# A minibinder on the helical face of ribosomal protein bS20

The surface this binder covers is formed by two helical stretches of the small ribosomal subunit protein bS20 from Actinomycetota. Alanine, valine and leucine provide a modest nonpolar patch, with glutamines alongside and lysines and arginines around the rim. The binder, a 91-residue minibinder, meets it mainly with helices 1 and 4.

Target sequence: MPNIKQQKKRVRTATRERLENLRYRSTVKTLTKRLQSAVAEGDEERAAAEHRELVRAIDKATSRRALHRNTAARKKAQAARLLSGS

Starting binder sequence: DEEEQEIIERIRRNVRLLERMAEADEDDGEGNEAIRELARLFRRFARNPSRRNMRELERFIRSMARRYGGNNPAYVILFRRLLRALEELEQ

A model of the two together, with the target as the first chain:
Amino acid sequence: MPNIKQQKKRVRTATRERLENLRYRSTVKTLTKRLQSAVAEGDEERAAAEHRELVRAIDKATSRRALHRNTAARKKAQAARLLSGS
Amino acid sequence: DEEEQEIIERIRRNVRLLERMAEADEDDGEGNEAIRELARLFRRFARNPSRRNMRELERFIRSMARRYGGNNPAYVILFRRLLRALEELEQ
Repeated sequence: MPNIKQQKKRVRTATRERLENLRYRSTVKTLTKRLQSAVAEGDEERAAAEHRELVRAIDKATSRRALHRNTAARKKAQAARLLSGS
Repeated sequence: DEEEQEIIERIRRNVRLLERMAEADEDDGEGNEAIRELARLFRRFARNPSRRNMRELERFIRSMARRYGGNNPAYVILFRRLLRALEELEQ
């Protein structure tokens, strides 16, 4: 017979993990917007700092499996193109 | 006219930046299609800077500003620059 307590624990664990993954992905989105704003304003020092923070957040999300490695590579390439500007 | 070409080049740089930003916002497919259309309208205008092509580009930018302007401050900055640059061309 199914163990109802163990099934409830599995549901709570999955929900927490889903919420944590949403946080990692949301951080990447927020930092992407910060980088975009710094680039749009022409603030080169801020853009470099925001780029470093964004790369860190992408790596963290990848290590936590909130982002697939292929998605992470694509997001890093897009971030780098924003900085190159030329 | 050298002044007009400088303004058009400024518009071109901002459109390219919008394209890169839309690329980085890949979760918004509708927004990405809108930026591609903006770039297409700009290229048509750059090839033939008629009053008709300029008005079509301007109307599209204003429409985008109403739909997307509150969601991303970078887009607000760039849309305002584009509209100001088009206004300068009319003078």

The structures and binding effects described here may be plausible, but all are computed and none is measured. Each design is compared with the parent, meaning the best design up to that point, from which it is made.

## Helix 1 and the surface it crosses

The first design carries Arg20Thr, and there is reason to expect that this makes binding neither stronger nor weaker. In the parent, binder Arg20 lies against target Arg81 and Gly85 and hydrogen bonds to the Gly85 backbone. The shorter threonine gives that up and rests on target Leu82.

Elsewhere, the binder's own Arg81 gains a hydrogen bond to the backbone of target Glu41, while binder Met21 loses its backbone hydrogen bond to target Gln36 and its contact with Ala40. The gains and losses may simply cancel, and the parent stays.

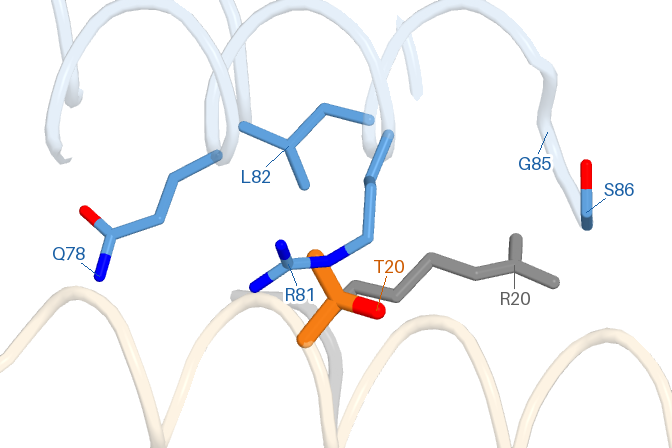
Arg20Thr near target Arg81, Leu82 and Gly85, with the old side chain in gray, the new one in orange and target residues in blue. These views use one predicted model apiece and draw its polar contacts as dashes; a bond that most other predictions lack is treated as absent in the text.

The Glu23Gln variant is predicted to keep the binding strength of the parent. Binder Glu23 forms a salt bridge with target Arg81 and a backbone hydrogen bond with Gln78, whereas the neutral glutamine only grazes Gln78.

The neighboring acids rearrange: binder Asp27 picks up target Arg74 and Gln78, Asp28 settles against target Lys29, and Glu26 lets go of Arg74. Binder Met21 loses the same contacts as in the previous design. The Glu23 salt bridge looks dispensable, perhaps because other acids can engage the basic rim. The change is not kept.

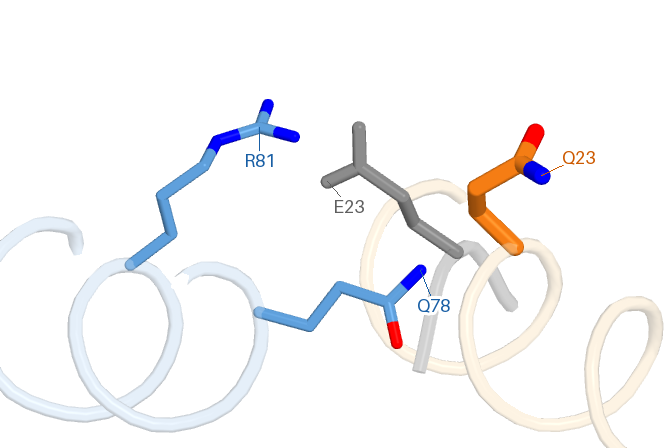
Glu23Gln beside target Gln78 and Arg81.

With Met21Leu, the complex is predicted to form far less readily. Binder Met21 sits at the center of the interface, against target Gln36, Ala40 and Leu82, and the leucine variant has no reliable modelled pose. Both side chains are hydrophobic, so that property alone seems insufficient. Leucine is shorter and branches at its gamma carbon, which may fit this patch poorly. The parent keeps Met21.

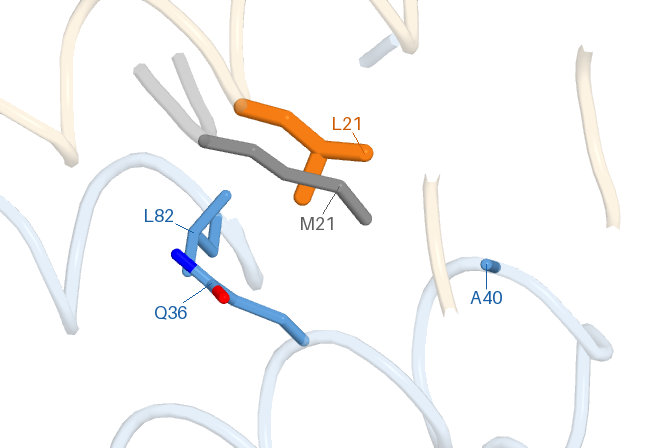
Met21Leu among target Gln36, Ala40 and Leu82.

Once Glu26Gln is introduced, the predicted interaction persists essentially unaltered. Binder Glu26 pairs with target Arg74 and Lys75 and hydrogen bonds to Gln78, while glutamine just brushes Arg74 and Gln78. Exposed salt bridges often contribute little because water solvates the separated charges well, which may be the case here. Glu26 stays.

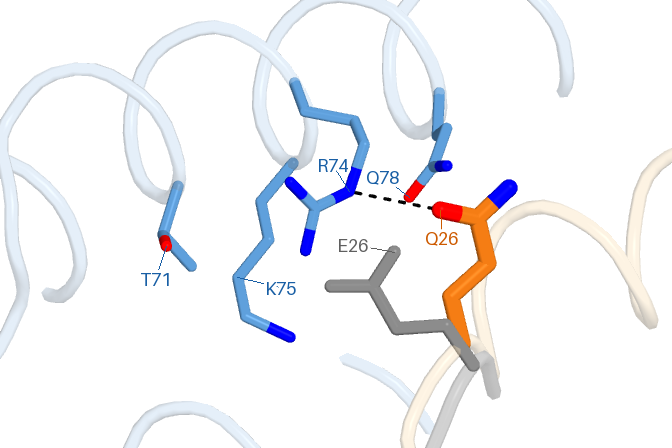
Glu26Gln near target Arg74, Lys75 and Gln78.

The next design combines Arg20Lys, Glu23Arg and Ile77Met, which together are expected to make binding weaker. The variant cannot be placed on the target with confidence, so only the old contacts offer clues. Lysine replaces the arginine that reaches target Gly85, and methionine replaces the helix 4 isoleucine lying on target Ala40 and Glu41. Arginine at 23 puts a positive charge where glutamate pairs with target Arg81. Repulsion is plausible, but the three effects cannot be separated, and none of the changes is kept.

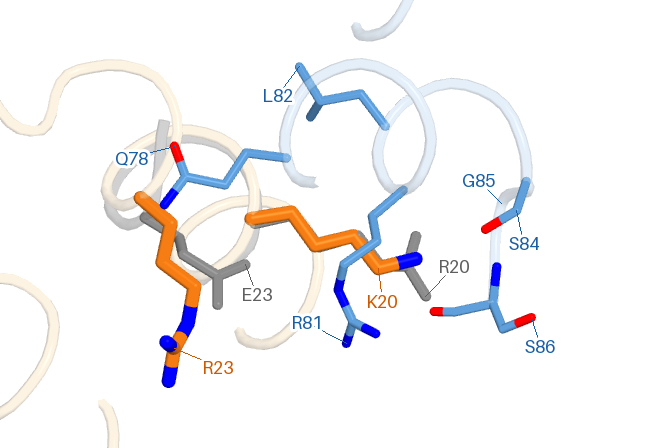
Arg20Lys and Glu23Arg near target Gln78, Arg81 and Gly85.

The Asp27Glu variant holds about the same predicted strength as the parent. Binder Asp27 makes a salt bridge with target Lys29, and the longer glutamate preserves it while also packing against the lysine. Binder Met21 meanwhile loses contact with target Ala40. Either acid seems able to reach this flexible partner, and the parent is unchanged.

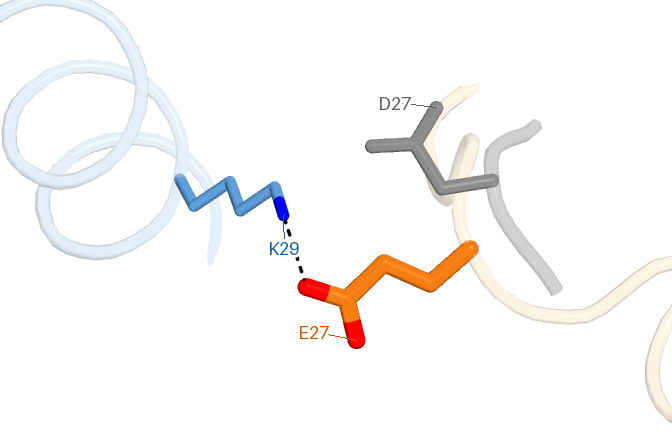
Asp27Glu beside target Lys29.

With Arg20Glu, Ala24Arg and Asp27Gln together, the complex is expected to form much less readily, and no dependable pose emerges. The changes reverse the charge at 20 and remove the acid that pairs with target Lys29. They also put a long cation in place of binder Ala24, which sits just within reach of target Thr32, Gln36, Gln78 and Leu82. Arginine could be hard to accommodate there, on an already basic target, though it is not tested alone. All three are dropped.

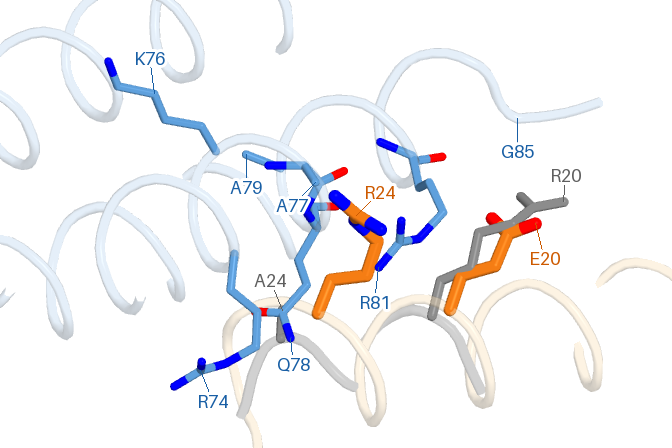
Arg20Glu and Ala24Arg laid onto the parent's pose, near target Gln78, Arg81 and Gly85.

After Glu23Asp, the modelled interaction remains about as strong. Aspartate keeps the backbone hydrogen bond with target Gln78 but, being shorter, no longer bridges to target Arg81. This agrees with the glutamine result in suggesting that the salt bridge is optional. The parent retains Glu23.

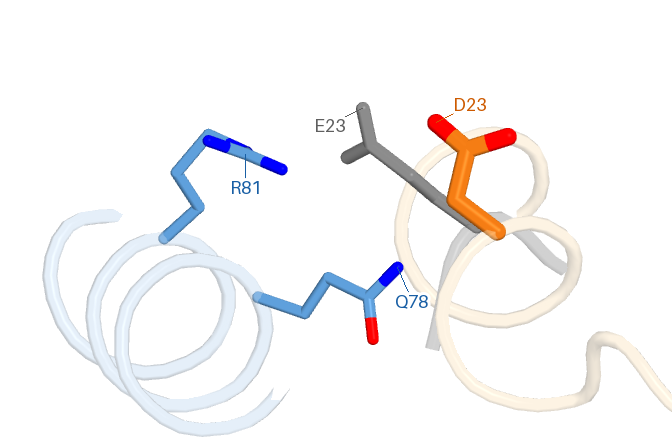
Glu23Asp beside target Gln78 and Arg81.

There is reason to expect that Met21Asn, Glu23Arg and Glu26Gln together make binding far weaker. No trustworthy pose is found. Glu26Gln alone makes little difference, so suspicion falls on the other two changes or on the combination. Asparagine offers a short polar group where methionine covers target Ala40 and Leu82, and arginine again replaces the partner of target Arg81. The design is set aside.

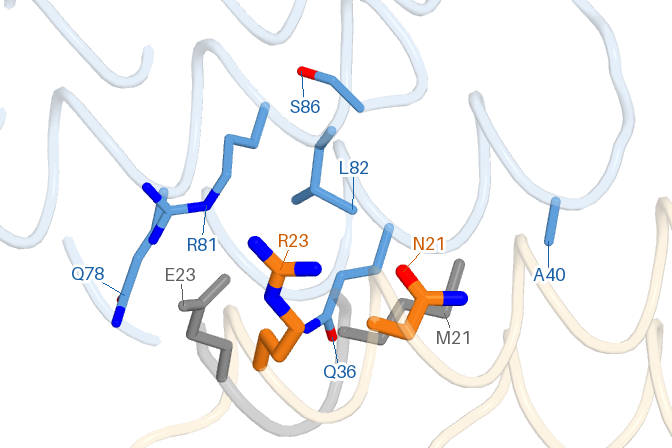
Met21Asn and Glu23Arg near target Gln36, Ala40, Arg81 and Leu82.

## Where helices 1 and 4 meet the patch around target Ala40

The variant with Ala24Lys, Pro73Ala and Ile77Val loses a great deal of predicted strength against the parent, and its placement is uncertain. Lysine brings another positive side chain to position 24. On helix 4, binder Pro73 has only marginal contact with target Ser37, although it could help set the local backbone, and valine at 77 offers less surface to target Ala40 and Glu41. Any of these could contribute, and none is carried forward.

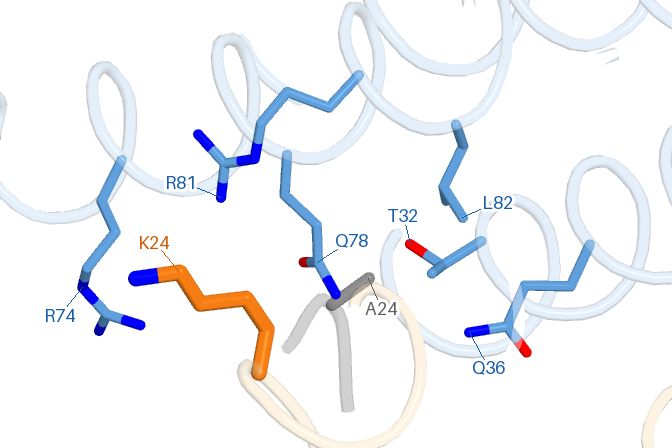
Ala24Lys near target Thr32, Gln36, Gln78 and Leu82.

Upon Met21Phe, the complex is predicted to form far more readily. The phenylalanine touches the same target residues as methionine: Gln36, Ala40 and Leu82. The backbone hydrogen bond from position 21 disappears, as do the links from binder Glu26 to target Arg74, Asp27 to target Lys29, and Asn72 to target Gln36.

The contacts alone therefore do not explain the gain. A reasonable inference is that a broad, rigid ring covers the patch better than flexible methionine or shorter, branched leucine. This design becomes the parent.

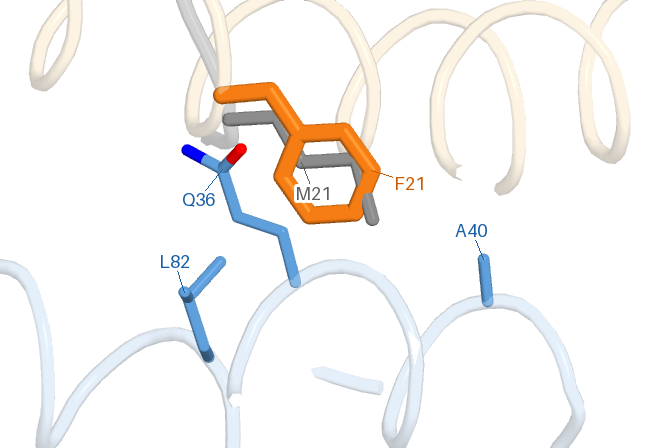
Met21Phe among target Gln36, Ala40 and Leu82.

Once Phe21His, Glu30Pro and Leu78Ile are introduced, the predicted interaction weakens sharply, leaving no well-defined pose. Histidine keeps a ring at the center, but a smaller and more polar one. Proline removes the salt bridge that binder Glu30 makes with target Lys29 in this parent and constrains the loop. Isoleucine moves the branch point of the side chain resting on target Ala40. The loss cannot be assigned to any one change, and the parent stands.

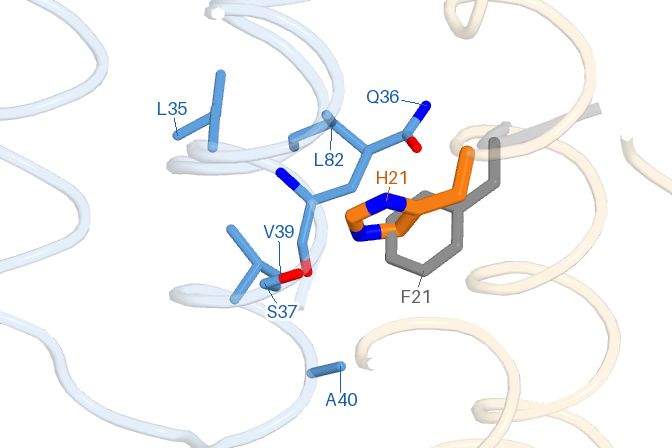
Phe21His laid onto the parent's pose, near target Gln36, Ala40 and Leu82.

Leu17Ala, Glu23Ile and Leu78Gly together are expected to make binding much weaker. Again the model offers no firm pose. Binder Leu17 and Leu78 cover target Val39 and Ala40 respectively, so trimming both removes nonpolar surface around Phe21, and glycine may also destabilize helix 4. Isoleucine at 23 gives up the pairing with target Arg81. Lost packing seems the likelier cause, since earlier designs tolerate losing that salt bridge. These changes are discarded.

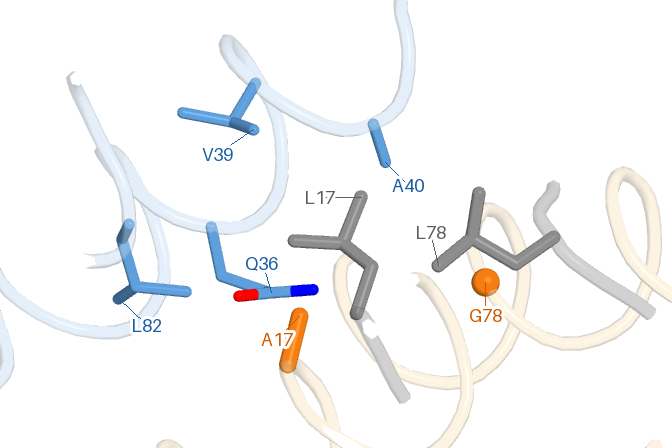
Leu17Ala and Leu78Gly near target Val39, Ala40 and Leu82.

## Around target Leu82 and the edges of the patch

The variant carrying Arg20Thr, Ala24Met and Arg81Lys gains predicted strength over the parent. Threonine exchanges the arginine's hydrogen bonds to the backbone of target Arg81 and Gly85 for packing on Leu82. Where alanine makes only glancing contact, Met24 lies against target Thr32, Gln78 and Leu82. Binder Lys81 keeps the hydrogen bond to the backbone of target Ala40, and binder Asn72 regains its bond to target Gln36.

Filling the space at 24 with a flexible, uncharged side chain is an attractive explanation, and it fits the poor predictions for designs with arginine or lysine there. Still, Ala24Met is never isolated, and the neutral result for Arg20Thr comes from a different parent. All three changes pass into the new parent.

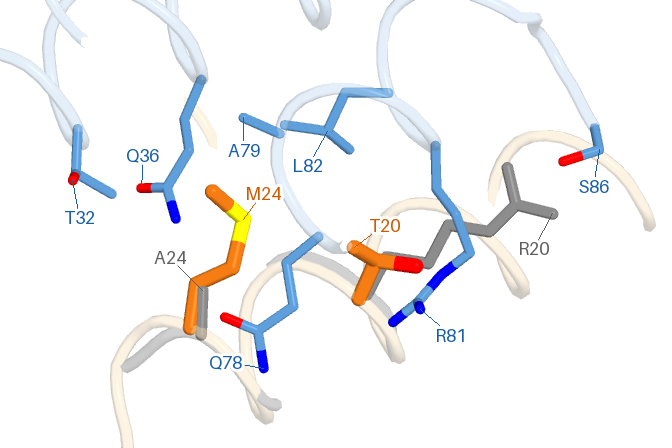
Arg20Thr and Ala24Met near target Thr32, Gln78 and Leu82.

With Gln5Arg, Leu17Ile and Arg80Glu, the complex is predicted to form about as readily. Binder positions 5 and 80 make no lasting contact with the target before or after, and isoleucine at 17 rests on target Val39 just as leucine does. That position appears to accept either shape. The changes are not retained.

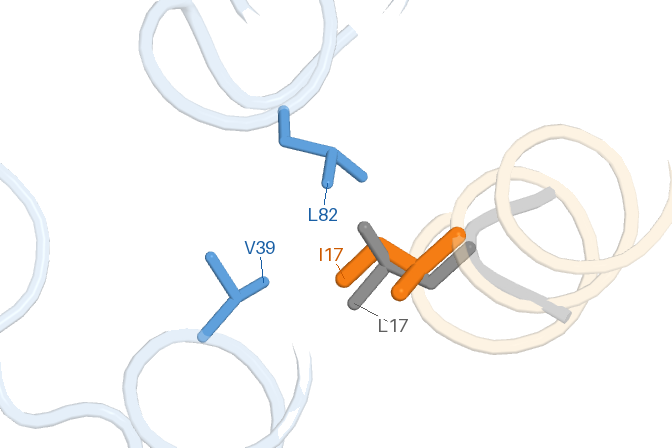
Leu17Ile near target Val39 and Leu82.

Once Arg13Thr, Glu23Arg and Lys81Arg are introduced, the modelled interaction weakens. Threonine at 13 loses only a faint contact with target Gly85, and arginine at binder position 81 bonds to the target Ala40 backbone as lysine does. The clearest difference is at 23, where a salt bridge gives way to a positive charge close to target Arg81. Binder Glu30 gains a salt bridge with target Lys29, evidently without making up the loss. Repulsion would fit every design containing Glu23Arg, although each has other changes too. The parent stays.

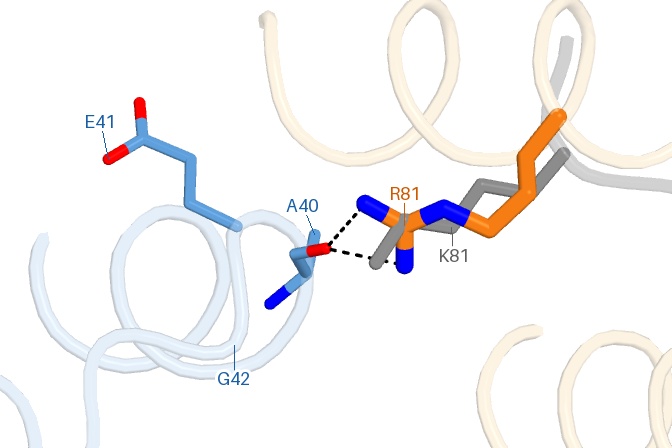
Lys81Arg beside target Ala40, Glu41 and Gly42.

## The interface as a whole

The best design carries Arg20Thr, Met21Phe, Ala24Met and Arg81Lys. It is predicted to bind far better than the starting binder, and its interface is modelled with confidence.

Final binder sequence: DEEEQEIIERIRRNVRLLETFAEMDEDDGEGNEAIRELARLFRRFARNPSRRNMRELERFIRSMARRYGGNNPAYVILFRKLLRALEELEQ

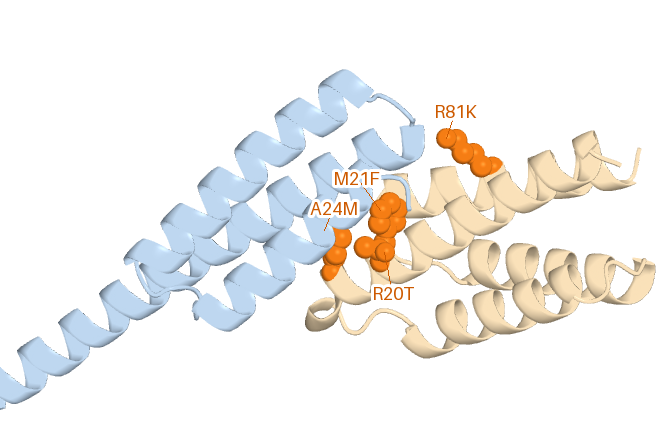
The final complex, with the target in pale blue, the binder in pale orange and side chains that differ from the start as orange spheres.

The predictions favor nonpolar coverage of the center of this surface. Binder position 21 has the clearest preference, for phenylalanine, which in the final model lies on target Gln36 and Leu82. Methionine at 24 extends the packing to target Thr32 and Gln78, and threonine at 20 joins it on Leu82, though these two are favored only as part of a combination. Leucine or isoleucine suits position 17, over target Val39. On helix 4, Ala74, Ile77 and Leu78 cover target Gln36, Ala40 and Glu41.

Polar contacts frame this center. Binder Asp25 and Asn72 hydrogen bond to target Gln36, and lysine or arginine at binder position 81 can reach the target Ala40 backbone. The salt bridges from binder positions 23 and 26 appear individually expendable, and either acid serves at 27.

The predictions argue against leucine at 21. Less directly, since the evidence comes from combined changes, they also disfavor polar side chains at 21, positive charges at 23 or 24, and trimming the hydrophobic side chains at 17, 77 and 78.